# Annotated walk-through: a nanobody against a BrnT family toxin

The target, a BrnT family toxin from Sphingomonadales (perhaps one domain of it): MRYSYDEAKRARILQERGLDLADAERVFEGFYLSRADVKHSGEERRTITVGMLNDEVVVLVIWTPRDGERRIITMWKANEKERKRYHEQRDRSG

The starting nanobody: QVQLQESGGGLVQPGGSLRLSCAASGSISSKNIMGWYRQVPGKERELVATITHSDTRLFADSARGRFTISRGNAKNTVYLQMNNLKPEDTAVYYCWSRRYYSSGETTWGQGTQVTVSS

BrnT proteins are the toxin halves of bacterial toxin–antitoxin pairs. Residues are numbered sequentially along each chain shown, not by an antibody scheme.

The site combines helical residues (Glu7, Arg10, Ala11, Leu14, Gln15, Glu16, Arg17, Asp23, Arg26), strand residues (Leu53, Glu56, Val57, Lys77) and loop residues (Gly18, Leu19, Asp20, Asn54). It is a mixed surface, with greasy patches between acidic and basic side chains. In the starting design, CDR3 made most of the contacts, with help from CDR1, CDR2 and the framework.

Every structure and every verdict on binding here was computed, not measured at the bench. The starting design was the first "current lead", and each design below was compared with the lead of its moment.

## CDR3, from tip to base

The first design carried Tyr100→His/Tyr101→Val in CDR3. Tyr100 had packed against the target's Gly18, Leu19 and Asp20 and hydrogen-bonded to Asp23. Tyr101 had packed on Leu53, Glu56 and Val57, hydrogen-bonded to Asn54, and made backbone hydrogen bonds to Gly18 and Lys77. Judged on binding to the target, the variant was predicted to bind less strongly than the current lead, which stayed in place. The model did not settle on a reliable placement, so no new contacts can be read. Valine's side chain cannot hydrogen-bond as tyrosine's can, which may have contributed.

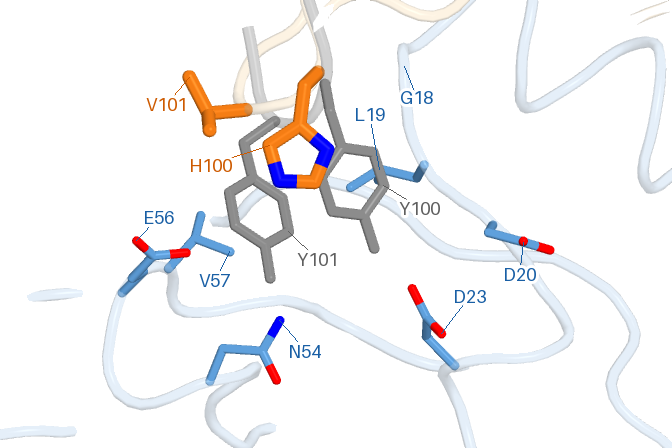
Tyr100→His and Tyr101→Val near the target's Gly18, Asp23, Asn54 and Glu56, with old side chains in gray, new ones in orange and target residues in blue; the variant is laid onto the earlier design's pose. Only one of the repeated predictions is pictured each time, with dashes for its possible hydrogen bonds; the text goes by what most predictions agree on, which may be fewer bonds.

Next came Trp96→Gln/Thr106→Gln, both in CDR3. Trp96 had packed on the target's Gln15, while Thr106 had hydrogen-bonded to that residue's side chain and backbone. Let's talk about this pair: it was predicted to hurt binding to the target badly, and the lead was unchanged. The binding pose was again too uncertain to interpret. One likely factor is the loss of tryptophan's broad aromatic surface, though the two mutations cannot be separated.

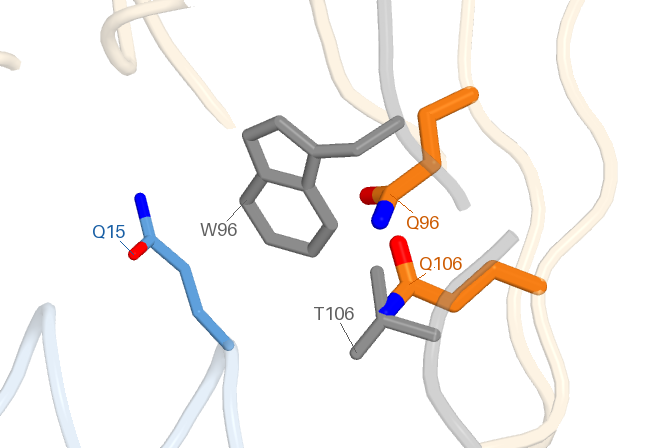
Trp96→Gln and Thr106→Gln beside the target's Gln15.

Tyr100→Asn/Tyr101→Gln returned to the two tyrosines, whose contacts in the lead were those described above. With these mutations introduced, the complex with the target was predicted to be much weaker, and the lead stood. No dependable pose emerged. Both replacements are polar but lack an aromatic ring, so hydrogen-bonding ability alone was probably not enough here.

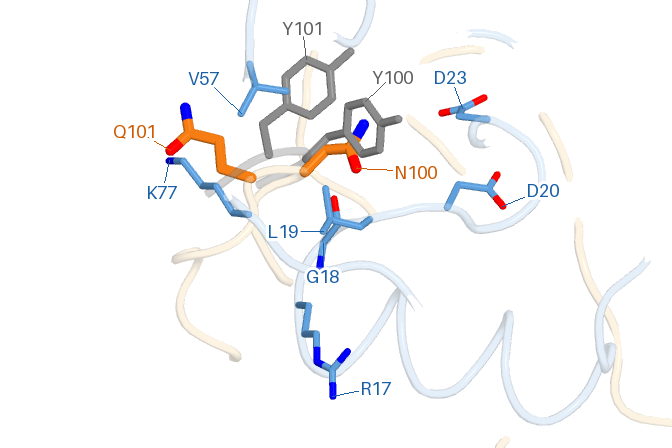
Tyr100→Asn and Tyr101→Gln near the target's Gly18, Asp23, Val57 and Lys77, laid onto the earlier design's pose.

Arg98→Lys was a single mutation in CDR3. Arg98 had packed along the target's Gln15, Glu16, Arg17 and Gly18, and its side chain had hydrogen-bonded to the backbone of Glu16. Binding with Arg98→Lys was predicted to improve, so Lys98 was carried forward. Lysine kept the hydrogen bond and the packing on Arg17 and Gly18, while the binder's Thr52 gained contact with Leu14. The swap preserves positive charge, which probably helped it fit, but the contacts do not explain why it did better.

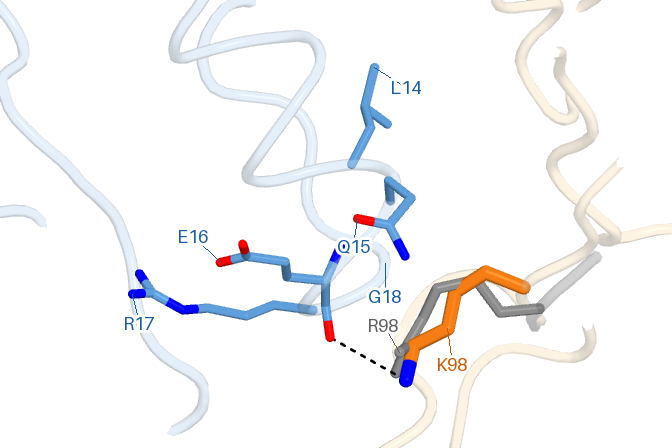
Arg98→Lys near the target's Gln15, Glu16, Arg17 and Gly18.

## CDR2 and CDR1 around the CDR3 tip

Ser54→Arg/Tyr100→Ser paired a CDR2 mutation with one in CDR3. Ser54 had no lasting contact with the target; Tyr100 hydrogen-bonded to Asp23. Carrying both, the complex with the target appeared, in the predictions, more stable than the current lead, and both were carried forward. Arg54 packed on the target's Asn54, despite sitting near the like-charged Arg26, while Ser100 only grazed Gly18. Elsewhere, Ser102 gained a backbone hydrogen bond with Arg17, and Lys98 shifted its packing to Gln15 and Glu16, losing its hydrogen bond. With gains and losses mixed, the contacts do not show which mutation mattered.

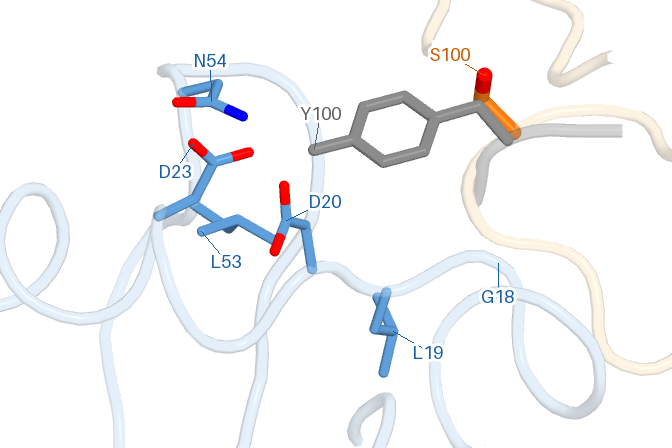
Tyr100→Ser near the target's Gly18, Leu19, Asp20 and Asp23.

Lys31→Arg changed CDR1, where Lys31 formed a salt bridge with the target's Glu56. Assessed for binding to the target, the Arg31 variant was predicted to bind less strongly than the current lead, so Lys31 stayed. Arginine made only a glancing contact with Glu56. Since the charge was unchanged, the larger side chain may simply have suited this spot less well.

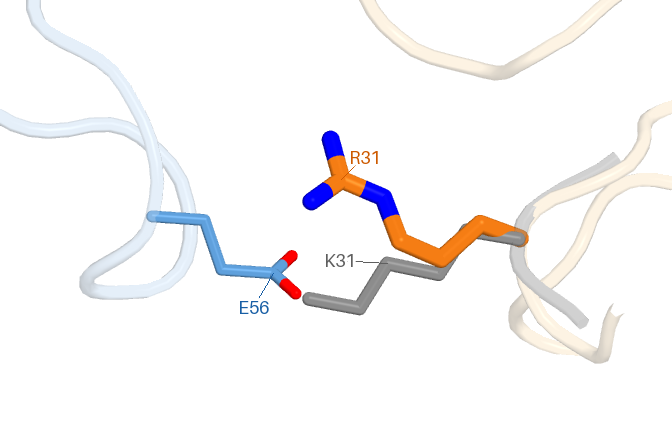
Lys31→Arg beside the target's Glu56.

Thr56→Phe fell in CDR2, where Thr56 lightly touched the target's Arg10 and Asp20. As for its effect, the mutation was predicted to hurt binding to the target severely, and Thr56 was kept. No trustworthy pose was obtained. A bulky, nonpolar ring is probably a poor match for two charged neighbours.

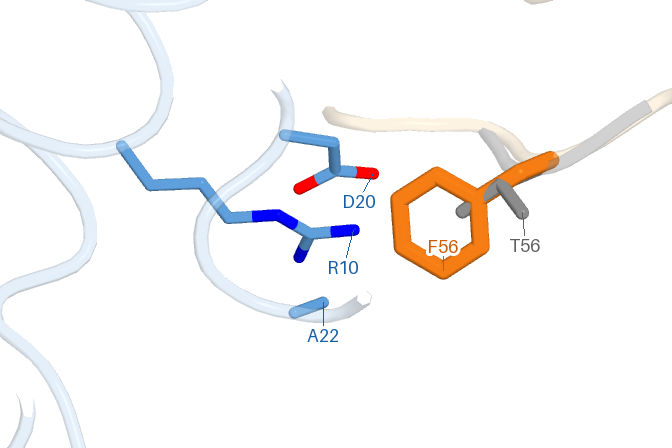
Thr56→Phe near the target's Arg10, Asp20 and Ala22, laid onto the earlier design's pose.

His53→Tyr/Tyr101→Arg changed CDR2 and CDR3 together. His53 had brushed the target's Glu56. Tyr101 kept its earlier contacts in the lead and had added packing on Leu19 and a hydrogen bond to Glu56. When both mutations were introduced, the complex with the target was predicted to be far weaker; neither was kept. The pose was unreliable. Arginine is charged and lacks tyrosine's ring, a plausible handicap beside Leu19, Leu53 and Val57.

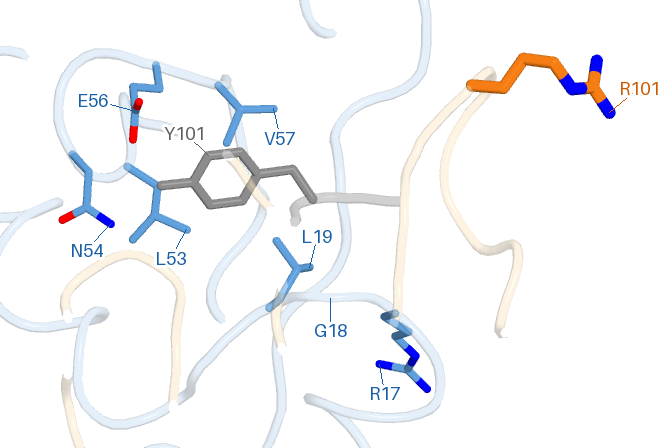
Tyr101→Arg near the target's Leu19, Leu53, Asn54, Glu56 and Val57, laid onto the earlier design's pose.

## The Arg10–Leu14 patch and the charged rim

Leu58→Tyr/Ser102→Glu came next. Leu58, in CDR2, packed on the target's Arg10, Ala11 and Leu14; Ser102, in CDR3, shared a backbone hydrogen bond with Arg17. Binding with the pair was predicted to hold at about the same level, and the lead was left as it was. Tyr58 kept Arg10 and Ala11 but lost Leu14. Glu102 kept the backbone bond and added a salt bridge with Lys77, while Tyr101 lost its own backbone bond to Lys77. These gains and losses may have roughly cancelled.

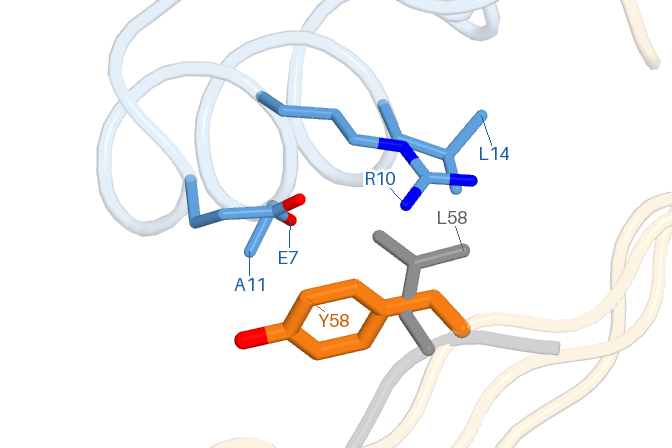
Leu58→Tyr near the target's Glu7, Arg10, Ala11 and Leu14.

Lys31→Phe/Lys98→Arg altered CDR1 and CDR3. Lys31 held its salt bridge with the target's Glu56, and Lys98 packed on Gln15 and Glu16. Carrying both, the complex with the target appeared less stable than the current lead in the predictions, so both lysines remained. Phe31 found no steady partner. Arg98 packed on Gln15, Arg17 and Gly18 and hydrogen-bonded to the backbones of Glu16 and Arg17. His53, Arg54 and Tyr101 all gained polar contacts with Asp23, but Tyr101 lost its contacts with Glu56. An uncharged phenylalanine cannot replace the salt bridge, a likely part of the cost.

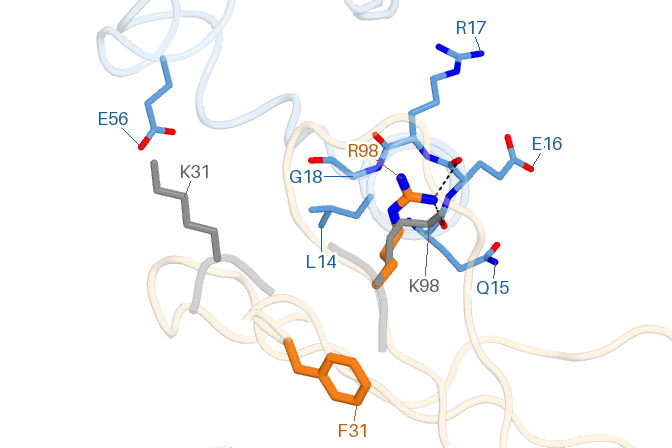
Lys31→Phe and Lys98→Arg near the target's Gln15, Glu16, Arg17 and Glu56.

Ile33→Asp/Arg54→Thr touched CDR1 and CDR2. Ile33 packed on the target's Leu14 and Gly18; Arg54 packed on Asn54 near Arg26. On binding to the target, this variant was predicted to be far less strong than the current lead, which did not change. No firm pose was available. A charged aspartate is probably ill-suited to a position facing Leu14, though Arg54 was lost at the same time.

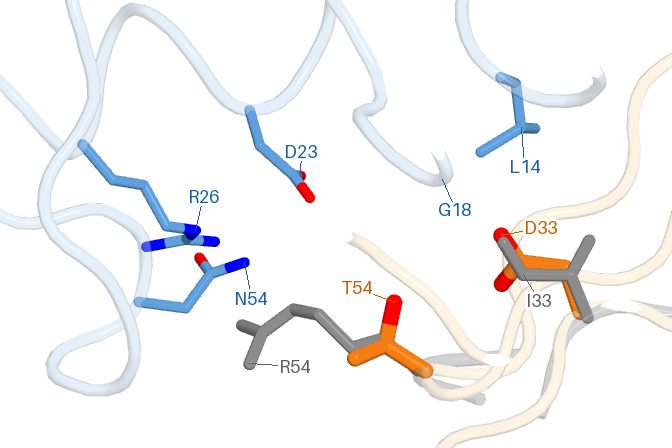
Ile33→Asp and Arg54→Thr near the target's Leu14, Gly18, Arg26 and Asn54, laid onto the earlier design's pose.

Ile33→Val/Tyr101→Arg combined a mild trim in CDR1 with a drastic change in CDR3. Ile33 still rested on the target's Leu14 and Gly18, and Tyr101 still spanned Gly18 to Lys77. Let's consider the effect: the pair was predicted to hurt binding to the target greatly, and neither mutation was kept. The modelled placement was too uncertain to read. Losing tyrosine's aromatic ring may again have mattered, but the pair does not isolate it.

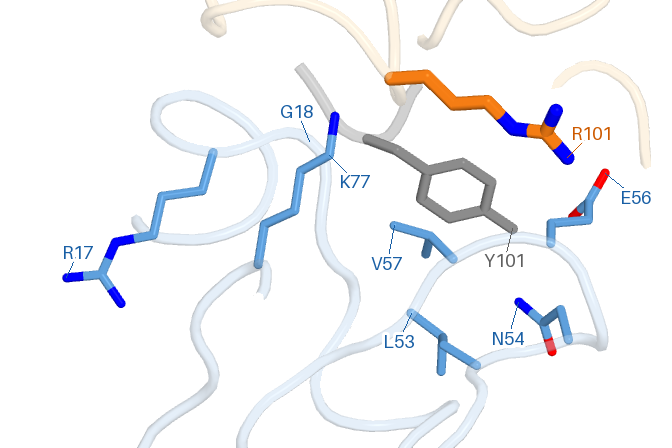
Tyr101→Arg near the target's Gly18, Leu53, Glu56, Val57 and Lys77, laid onto the earlier design's pose.

## CDR2 beside Arg10, and the far side of CDR3

Thr56→Ser/Arg57→Thr changed neighbours in CDR2. Thr56 only skimmed the target's Arg10 and Asp20, and Arg57 had no steady contact. When the pair was introduced, the complex with the target was predicted to be tighter, and both mutations were carried forward. Ser56 hydrogen-bonded to Arg10, as did the backbone of Thr57. Arg54 gained a salt bridge with Asp23, and Ser102 a backbone hydrogen bond with Gly18. Removing a positive charge close to Arg10 may have eased repulsion, but the two mutations were not tested apart.

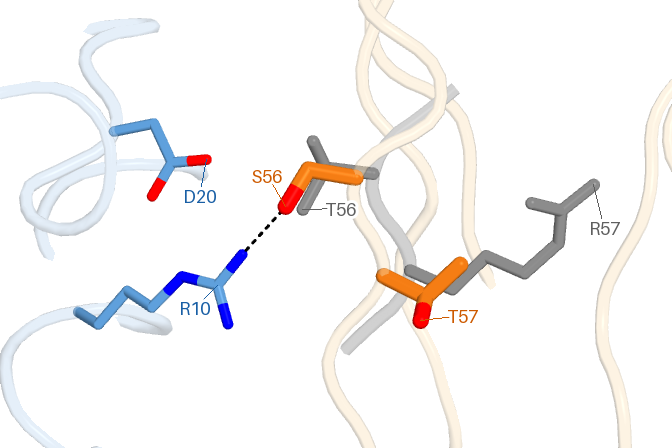
Thr56→Ser and Arg57→Thr near the target's Arg10 and Asp20.

Ser103→Asn/Glu105→Pro lay in CDR3. Ser103 made faint contact with the target's Glu16 and Arg17; Glu105 had no steady contact. Binding with this pair was predicted to hold at about the lead's level, and neither mutation was adopted. Asn103 touched the same two residues just as lightly, and Pro105 touched nothing steadily. Lys98 gained packing on Gly18, while Ser102 lost its backbone bond there. Such marginal positions probably have little leverage.

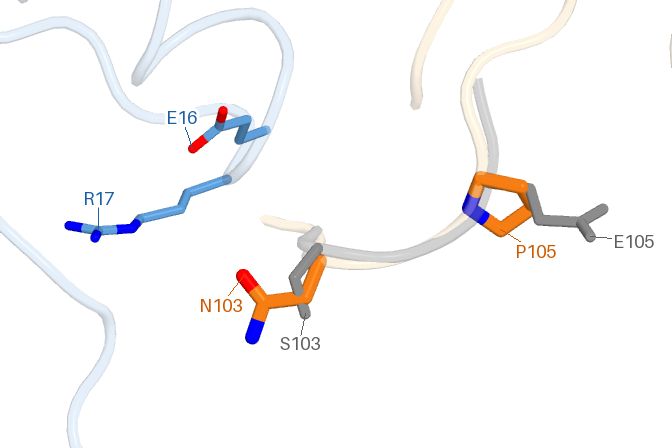
Ser103→Asn and Glu105→Pro near the target's Glu16 and Arg17.

Arg54→Asn/Trp96→Asp removed two side chains with established roles. Arg54 formed a salt bridge with the target's Asp23 and packed on Asn54; Trp96 packed on Gln15. Carrying these mutations, the complex with the target appeared much less stable than the current lead in the predictions, and the lead was retained. No clear pose resulted. Neutral asparagine cannot form the salt bridge, and aspartate lacks tryptophan's aromatic surface; either loss could have contributed.

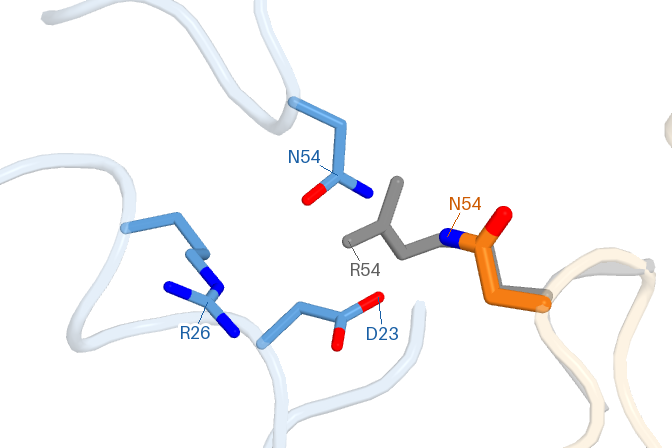
Arg54→Asn near the target's Asp23, Arg26 and Asn54, laid onto the earlier design's pose.

Ile33→Met/Arg54→His again paired CDR1 with CDR2. Ile33 packed on the target's Leu14 and Gly18, and Arg54 bridged to Asp23. In terms of binding to the target, the variant was predicted to be far weaker than the current lead and was not carried forward. Met33 kept both of isoleucine's contacts. His54 packed on Asn54 and Glu56 and hydrogen-bonded to Glu56, but the salt bridge with Asp23 was gone. Contacts from Thr52, Ser56 and Leu58 to the helix were also lost. The missing salt bridge is a reasonable suspect, not an isolated cause.

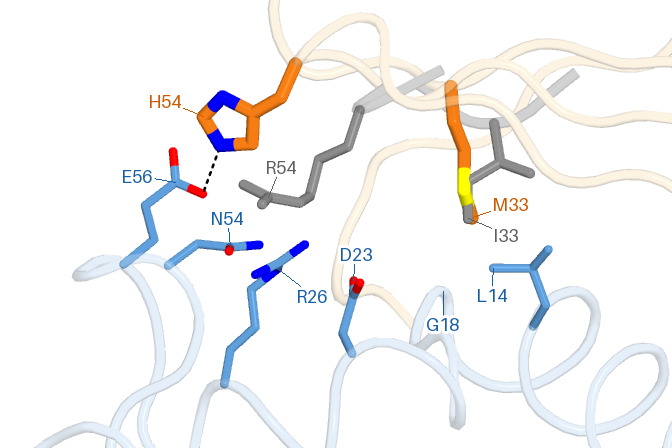
Ile33→Met and Arg54→His near the target's Leu14, Gly18, Asp23 and Glu56.

Ser103→Asn then appeared alone, at the CDR3 position that lightly touched the target's Glu16 and Arg17. What did it do? It was not predicted to change binding to the target appreciably, and Ser103 was kept. Asn103 made the same faint contacts, while Lys98 picked up packing on Arg17 and Gly18. Swapping one small polar residue for another probably changed little at this edge.

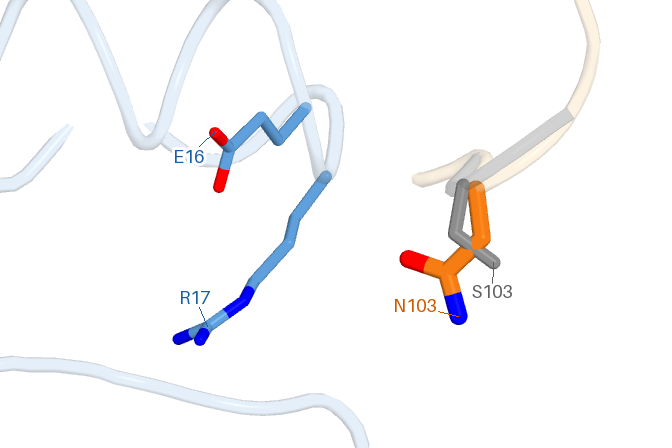
Ser103→Asn near the target's Glu16 and Arg17.

Ile33→Val/Tyr101→Leu changed CDR1 and CDR3. Ile33 packed on the target's Leu14 and Gly18, and Tyr101 held its wide set of contacts from Gly18 to Lys77. With both introduced, the complex with the target was predicted to be much weaker, and the lead was unchanged. The binder also settled in a different pose: Val33 had no steady contact, and Leu101 packed on Leu14 and Asp20. Leucine is greasy but cannot make tyrosine's side-chain hydrogen bonds, which may have helped unseat the loop.

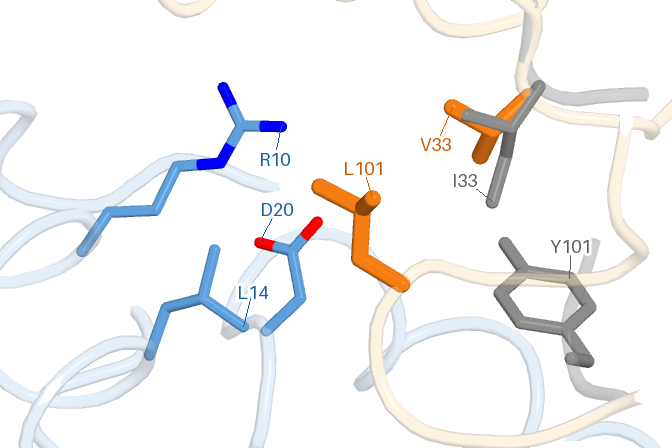
Ile33→Val and Tyr101→Leu near the target's Arg10, Leu14 and Asp20, with the old binder laid onto the new pose.

## The assembled interface

The best design overall was the lead established by Thr56→Ser/Arg57→Thr. It also carried Arg98→Lys and Ser54→Arg/Tyr100→Ser, and it was predicted to bind far more strongly than the starting design.

The final nanobody: QVQLQESGGGLVQPGGSLRLSCAASGSISSKNIMGWYRQVPGKERELVATITHRDSTLFADSARGRFTISRGNAKNTVYLQMNNLKPEDTAVYYCWSKRSYSSGETTWGQGTQVTVSS

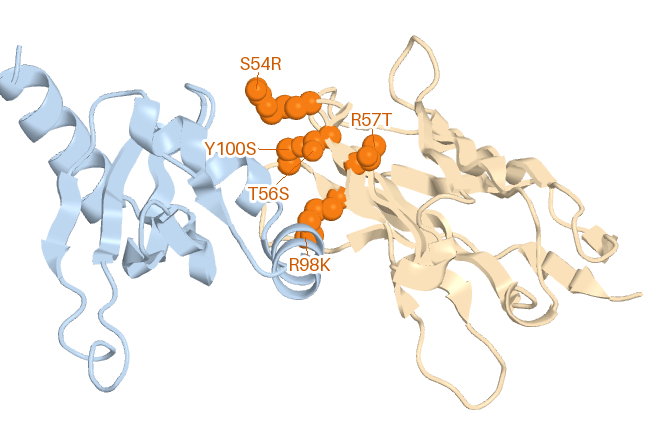
The whole final complex, with the target in pale blue, the binder in pale orange and the side chains that differ from the start as orange spheres.

## What this target wants from a binder

The predictions favor a tyrosine at position 101, reaching the target's Leu19, Leu53, Glu56 and Val57 while hydrogen-bonding to Asn54 and Glu56. Valine, glutamine, arginine and leucine all fared worse there, though always alongside another mutation. They also favor keeping Trp96 against Gln15 and Ile33 against Leu14 and Gly18, with the same caution about paired changes.

Charge needs matching. Lys31 suits Glu56, and arginine alone was a poorer substitute. Lys98 beside Glu16 was favored over arginine in the starting design. Arg54 pairs with Asp23, and every variant that lost it was predicted to be far weaker, though never by that change alone.

Near Arg10, small polar residues at positions 56 and 57 look favorable, and a bulky phenylalanine at 56 is best avoided. Leu58 can probably tolerate tyrosine, though that was seen only together with Ser102→Glu. Position 103 appears permissive. Position 100 remains open: serine came in with a favorable pair, so its own contribution is unknown.